# Side-chain requirements of a nanobody against a YlxR domain-containing protein

The target, a YlxR domain-containing protein from Chloroflexota, has the sequence: MVKTASKQTKRPKHVPLRTCISCRETKSKRELLRVVRTPDGHVLIDDTGKKSGRGAYLCARLTCWKNALKSKRLEHEFEIAISDEDRANLEAYVATLPTD

The starting nanobody (VHH) has the sequence: DVQLVESGGGVVQPGGSLRLSCVASGYTSSRPVMGWYRQAPGKEREKVAHIHYNGITNYADSAKGRFTISRDESKNTVYLQMNSLRPEDTAAYYCRAWLYSTNKAYWGQGTLVTVSS

A model of the two together, with the target as the first chain:
Amino acid sequence: MVKTASKQTKRPKHVPLRTCISCRETKSKRELLRVVRTPDGHVLIDDTGKKSGRGAYLCARLTCWKNALKSKRLEHEFEIAISDEDRANLEAYVATLPTD
Amino acid sequence: DVQLVESGGGVVQPGGSLRLSCVASGYTSSRPVMGWYRQAPGKEREKVAHIHYNGITNYADSAKGRFTISRDESKNTVYLQMNSLRPEDTAAYYCRAWLYSTNKAYWGQGTLVTVSS
Repeated sequence: MVKTASKQTKRPKHVPLRTCISCRETKSKRELLRVVRTPDGHVLIDDTGKKSGRGAYLCARLTCWKNALKSKRLEHEFEIAISDEDRANLEAYVATLPTD
Repeated sequence: DVQLVESGGGVVQPGGSLRLSCVASGYTSSRPVMGWYRQAPGKEREKVAHIHYNGITNYADSAKGRFTISRDESKNTVYLQMNSLRPEDTAAYYCRAWLYSTNKAYWGQGTLVTVSS
């Protein structure tokens, strides 16, 4: 006779998980920045949490952003060229992020 | 326009603690990168800490392990908890709000911290 043991474990902390498009690690959404392609074709950090458009996630780390911007990863993900203005703004924001 | 009002500065002995507050008003739905900077007499203004819209923080080496930046969004207030204060922490402390998409930085008027025996 086999008894099924009921496991009682602490409920995991419910934190939405997302995957960084650069390093491919899956992390808490709080460790990631959402970047969006807006309907009018801009590529922006979603610093409101509510910007409309197709979204992708990147670690809040300088290296992940440098790699994504260098490798055209965002442009492939969003199927749009990043304008010089959007790139400059993204790079300025990224400069405030911690290093690895 | 964004307005920032710092408070909580004062005179404290070495090893003491202070909590600085920065009340922000006037900014829009975009959540700026908030930060604390300081300027000692005869020195350039330097970063102490940043806090990003999603809660990620970044600290200058001189602040790590002693200072903590935090935010209460319900009060539009950013704090700097400063522990184990040293005479070299003596400076005017400034709150900054930076809206990256417009590249606009707004500064408070500063609050003075003096650490001396």

Numbering runs sequentially along each chain and follows no antibody scheme. All structures and binding effects described here are inferred by computation, not observed in experiments.

The site combines a helical stretch of the target (N89, A92, Y93, T96), the loop after it (L97, P98), strand residues L33 and I45, and loop residue D47. The nanobody's CDR1 reaches target D47, its CDR2 spans the surface from L33 to P98, and its CDR3 lies against I45 and the helix. Each mutant is made from, and compared with, the best design so far, called the parent.

## 1. R31N, H50Q and I56Y

Under R31N, H50Q and I56Y, predicted binding is far worse. In the parent, R31 in CDR1 hydrogen-bonds to the backbone of target D47, while in CDR2, H50 rests on target T96 and I56 on target A60 and P98. The mutant has no reliable placement on the target, so new contacts cannot be assigned. Shortening one side chain while enlarging another may disturb both ends of the interface.

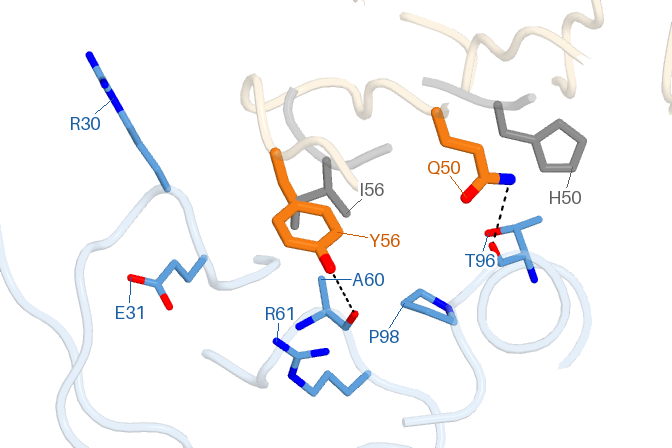
I56Y and H50Q near target A60, T96 and P98, with old side chains in gray, new ones in orange and target residues in blue. Dashes in these pictures mark polar contacts in a single prediction; the description keeps to bonds found in a majority of the models.

## 2. H52L, Y53F and Y100F

With H52L, Y53F and Y100F, the modelled association is much weaker than in the parent. Nanobody H52 hydrogen-bonds to target Y93 and the T96 backbone, Y53 lies against target L33, D47 and Y93, and Y100 in CDR3 bonds to the target's I45 backbone. Every edit removes polar groups, but without a dependable model of the complex, none can be singled out.

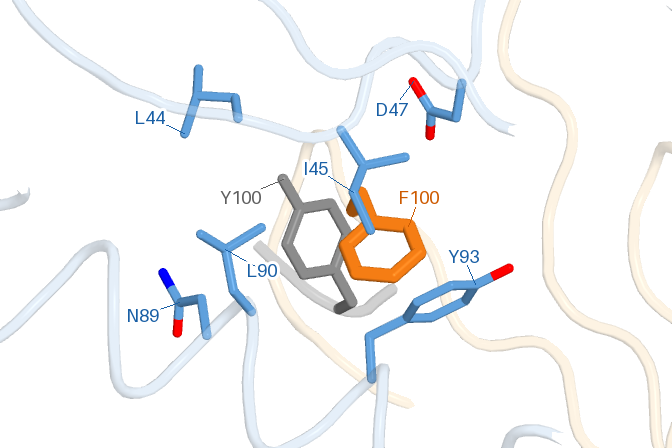
Y100F beside target I45, N89 and Y93.

## 3. H52L, N54L and Y100F

The prediction for H52L, N54L and Y100F is severely impaired binding. N54 in CDR2 only grazes target R30, L32 and L33, so it has little contact to lose. The other edits again remove side-chain hydrogen bonds to the target's helix and strand. The mutant's position is uncertain, leaving the cause open.

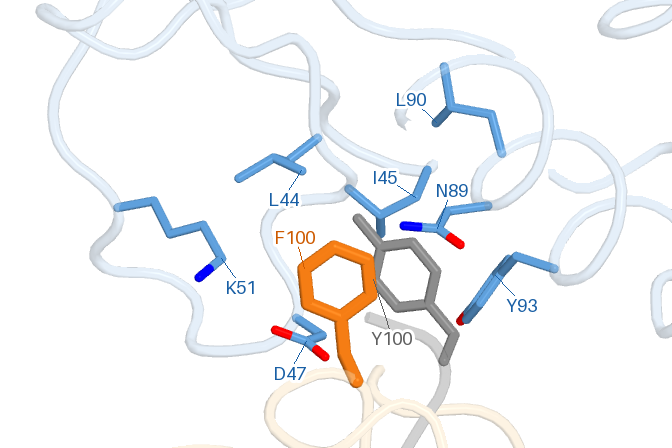
Y100F, superimposed on the parent's pose, near target I45, D47 and Y93.

## 4. S30N, H52S and S101P

With S30N, H52S and S101P, expected binding goes down sharply. S30 in CDR1 hydrogen-bonds to target D47, whereas S101 in CDR3 makes no lasting contact. No convincing complex emerges. Serine may be too small to cover target Y93, T96 and L97 as H52 does, and proline may constrain CDR3.

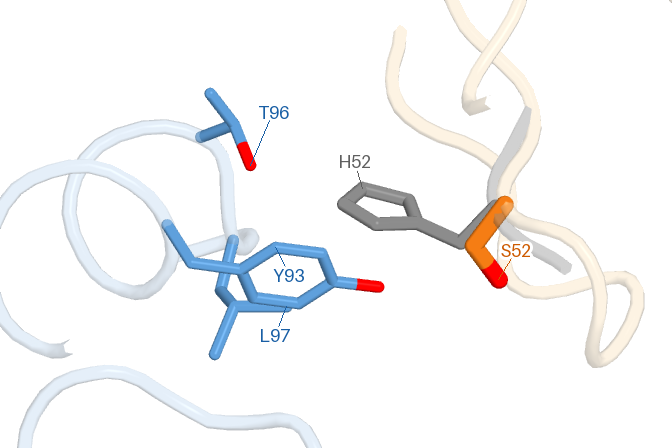
H52S, superimposed on the parent's pose, facing target Y93, T96 and L97.

## 5. S30T, Y53W and W98L

Together, S30T, Y53W and W98L probably impair binding. The edits add a methyl group beside target D47, enlarge the ring lying between target L33 and Y93, and remove the CDR3 indole that covers target A92 and Y93. A poorer fit of shapes is plausible, although the new contacts are unresolved.

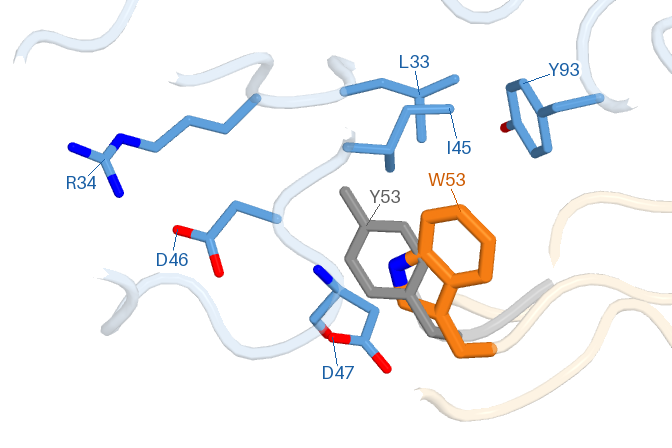
Y53W among target L33, I45, D47 and Y93.

## 6. Y53F and Y100F

Under Y53F and Y100F, computed binding is worse. Both rings survive, but their hydroxyls go, and with them Y100's hydrogen bond to the target's I45 backbone. The mutant cannot be placed reliably. The decline is smaller than in mutant 2, suggesting that H52L adds a cost in this background.

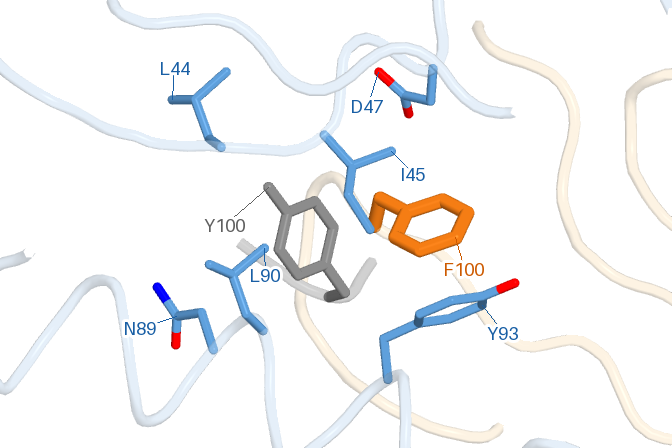
Y100F next to target I45, N89 and Y93.

## 7. M34L, Y53F and T102V

In the M34L, Y53F and T102V mutant, predicted binding is much weaker than in the parent. Neither M34 in CDR1 nor T102 in CDR3 steadily touches the target, and phenylalanine retains the ring that meets target L33 and Y93. The parent's contacts do not explain so large a loss, and the mutant's are undetermined.

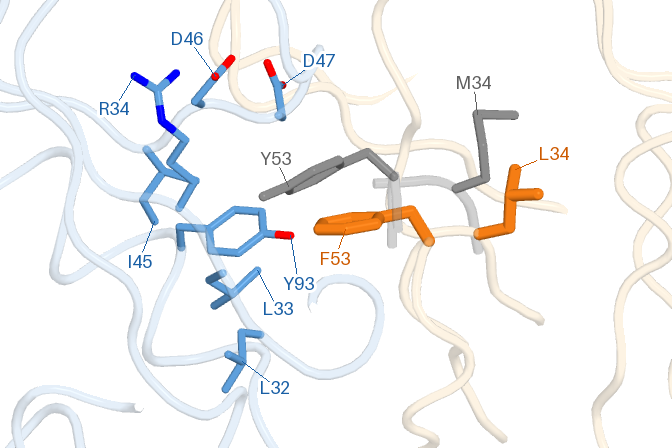
Y53F and M34L, with target L33, D47 and Y93.

## 8. S30N, R31K and Y100G

For S30N, R31K and Y100G, the model indicates greatly impaired binding. Both CDR1 residues that bond to target D47 change, and glycine removes the whole side chain lying against target I45, N89 and Y93. No credible pose results. Leaving that largely nonpolar patch uncovered is a likely contributor.

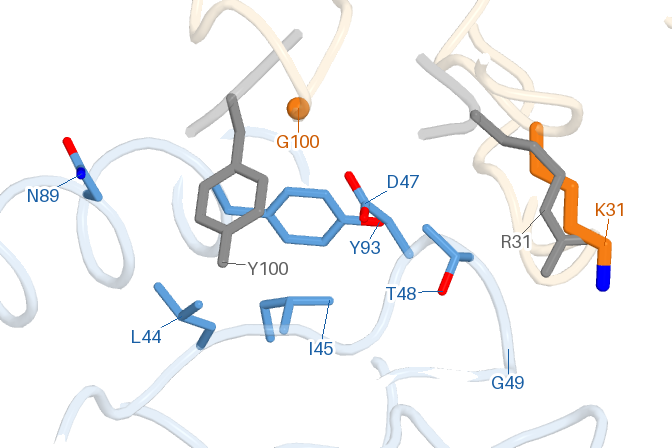
Y100G and R31K, superimposed on the parent's pose, near target I45, D47 and Y93.

## 9. N54L and Y100F

With N54L and Y100F, predicted binding drops steeply. One edit puts a hydrophobic side chain at the rim near target L32 and L33, and the other forfeits the bond to the target's I45 backbone. The complex is again poorly defined. Comparison with mutant 3 shows that retaining H52 does not rescue this pair.

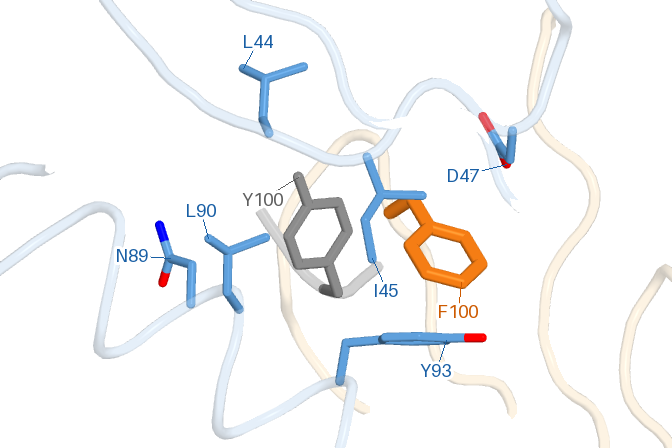
Y100F alongside target I45, N89 and Y93.

## 10. N54S and S101D

N54S and S101D probably impair binding severely. Nanobody N54 only skims the target and S101 has no steady partner, so lost contacts explain little. The new aspartate could be repelled by target D47, but there is no trustworthy pose against which to check this.

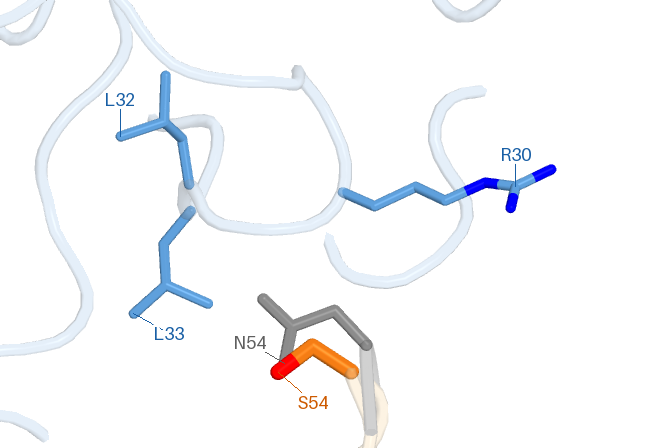
N54S near target R30, L32 and L33.

## 11. N54L, W98M and Y100F

Under N54L, W98M and Y100F, predicted binding is better, and this mutant becomes the parent. L54 now rests against target E31. M98 meets target T96, whereas W98 covered A92 and Y93. F100 gives up the bond to the target's I45 backbone, but packs against I45, A92, Y93 and T96 and bonds to D47 through its own backbone. Nanobody V33 and N58 also gain contact with target T96, while H52 loses its packing there and its bond to the T96 backbone.

Only W98M separates this design from mutant 9, so it makes the difference in this background. Flexible methionine may leave room for F100 to settle against the helix.

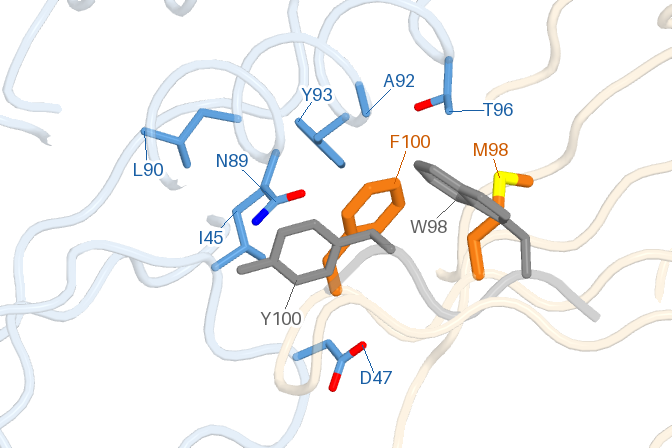
Y100F and W98M against target I45, A92, Y93 and T96.

## 12. P32L, Y53F and N103E

In the P32L, Y53F and N103E mutant, the modelled association is far weaker than in the new parent. There, P32 in CDR1 brushes target D47, Y53 bonds to the target's L32 backbone, and N103 in CDR3 leans on target N89. The mutant lacks a well-defined pose. Losing proline's rigidity or placing a charge against the helix could each be costly.

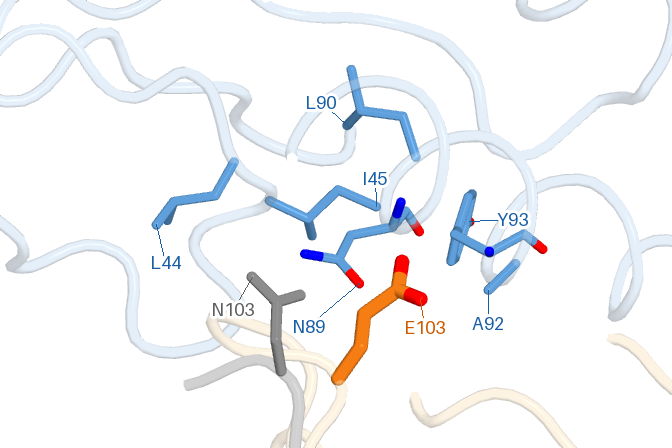
N103E, superimposed on the parent's pose, near target N89, A92 and Y93.

## 13. R31P and S101I

The prediction for R31P and S101I is strongly impaired binding. In the parent, R31 forms a backbone-to-backbone hydrogen bond with target D47. S101 forms one with target I45, and also bonds to target D47 and K51. Proline lacks an amide hydrogen, and isoleucine brings bulk without a hydroxyl, so either might disrupt this polar network. No reliable complex is available to distinguish them.

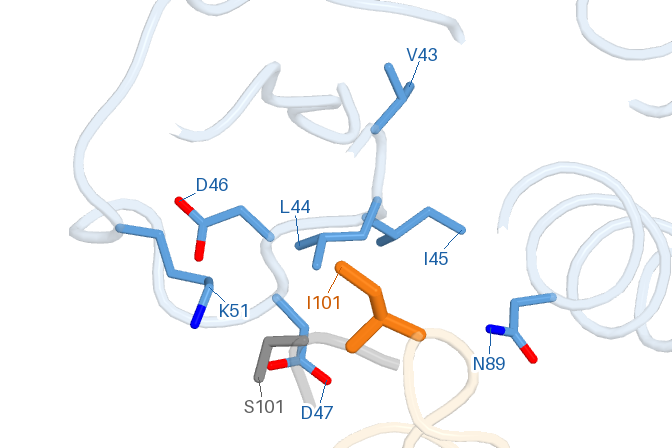
S101I, superimposed on the parent's pose, near target I45, D47 and K51.

## 14. Y53F and T102V

With Y53F and T102V, predicted binding goes up, and both edits are carried forward. F53 loses the bond to the target's L32 backbone but stays against L33, a suitable partner for a nonpolar ring. V102, like threonine, makes no persistent contact. Nanobody H52 regains its packing and backbone bond at target T96 while losing its bond to Y93.

Neither edit is isolated. The same pair fares badly in mutant 7, with M34L and a different parent, so its value appears to depend on context.

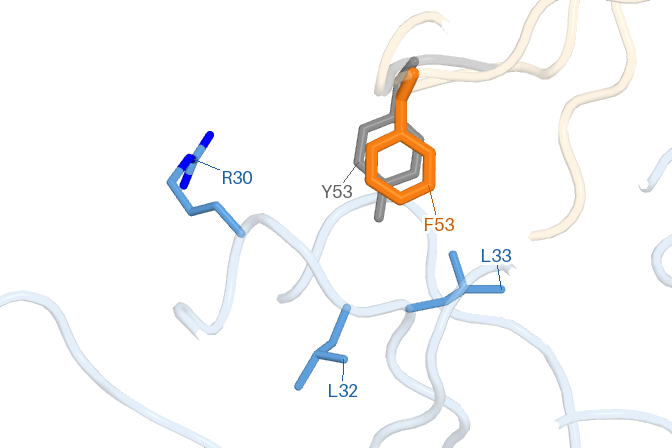
Y53F beside target R30, L32 and L33.

## 15. H52L and K104V

H52L and K104V probably weaken binding greatly. H52 packs against target Y93, T96 and L97 and hydrogen-bonds to T96, whereas L52 touches only Y93. Position 104 in CDR3 has no steady contact before or after. Nanobody V33 loses target Y93, M98 loses T96, and S101 loses its backbone bond with I45. New bonds from S101 to target D47 and from N103 to target N89 apparently cannot offset this looser fit along the helix.

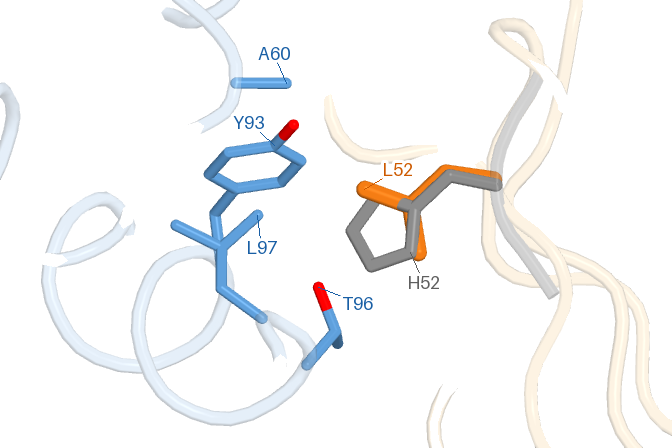
H52L near target Y93, T96 and L97.

## 16. M34L, H52L and A105D

Under M34L, H52L and A105D, computed binding is better, making this mutant the parent. L52 again sacrifices histidine's hydrogen bonds, but here it stays against target T96 and L97, whose methyl groups suit leucine. F53 gains contact with target I45 and D47. R31 still bonds to target D47 through its own backbone, though no longer to that residue's backbone. F100 loses its bond to target D47, and N58 its packing on target L97.

Neither L34 nor D105 in CDR3 contacts the target steadily. The contrast with mutant 15 suggests that such residues influence how L52 is seated, although their separate effects are unknown.

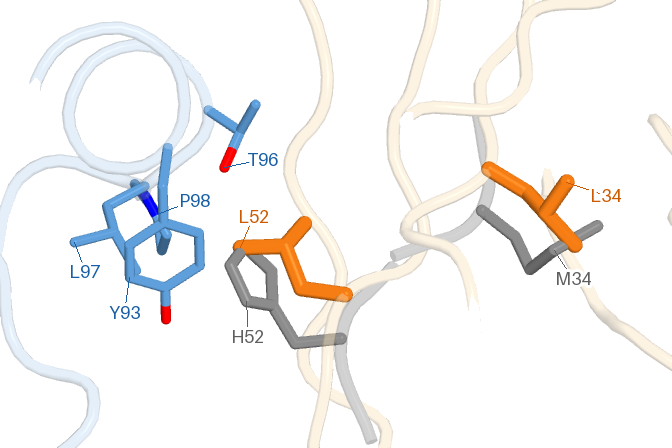
H52L and M34L, with target Y93, T96, L97 and P98.

## 17. L52T and F100I

In the L52T and F100I mutant, expected binding is much weaker than in the parent. Nanobody L52 covers target T96 and L97, while F100 lies across target I45, A92 and Y93. Both replacements are smaller and branch close to the backbone, so they may not reach these surfaces. The mutant's pose is too uncertain to confirm this.

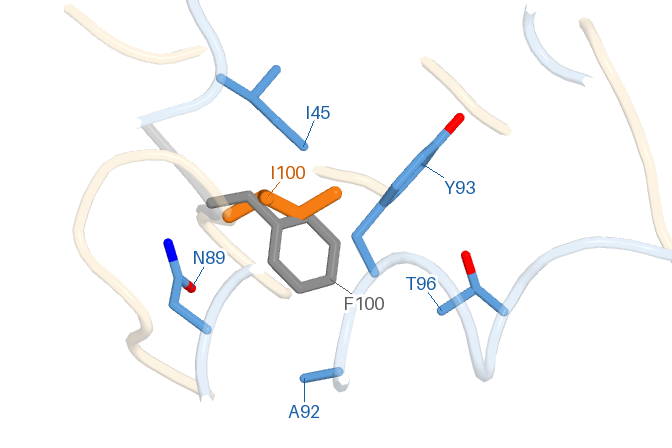
F100I, superimposed on the parent's pose, near target I45, A92 and Y93.

## 18. F53A, F100L and S101G

For F53A, F100L and S101G, the model indicates severely impaired binding. The edits remove the F53 ring from target L33, I45, D47 and Y93, and the F100 ring from I45, A92 and Y93. Glycine may also loosen the backbone through which S101 bonds to target K51. No secure placement is found, plausibly because much of the central packing is gone.

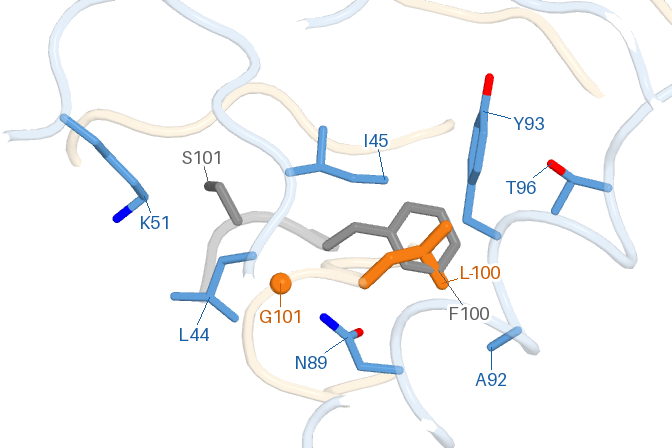
F100L and S101G, superimposed on the parent's pose, near target I45, K51 and Y93.

## The resulting design and its interface

Mutant 16 is the best design overall, with a confidently modelled interface and far better predicted binding than the starting nanobody. It carries M34L, H52L, Y53F, N54L, W98M, Y100F, T102V and A105D.

Its sequence is: DVQLVESGGGVVQPGGSLRLSCVASGYTSSRPVLGWYRQAPGKEREKVAHILFLGITNYADSAKGRFTISRDESKNTVYLQMNSLRPEDTAAYYCRAMLFSVNKDYWGQGTLVTVSS

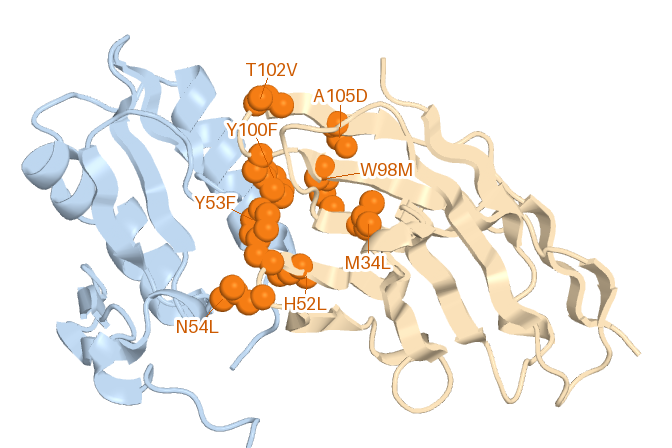
The whole final complex, with the target in pale blue, the nanobody in pale orange and side chains that differ from the start as orange spheres.

The predictions favor a hydrophobic center, with phenylalanines at nanobody positions 53 and 100 covering target L33, I45, A92 and Y93. Beside them, the preferred side chains are flexible methionine at 98 and, in a suitable background, leucine at 52. Both meet target T96, as do nanobody V33 and H50. Nanobody L54 and I56 extend the packing to target E31 and P98, respectively.

Polar contacts border this center. Nanobody S30 and the R31 backbone bond to target D47, N58 bonds to the target's T96 backbone, and the backbones of F100 and S101 bond to target N89 and K51, respectively.

The predictions argue against small side chains at nanobody positions 52 and 53, non-aromatic ones at 100, and replacing S30, R31 or S101, although each such edit is tested only alongside others. Above all, they favor judging edits in combination, since H52L, Y53F, N54L and Y100F each appear in mutants with opposite outcomes.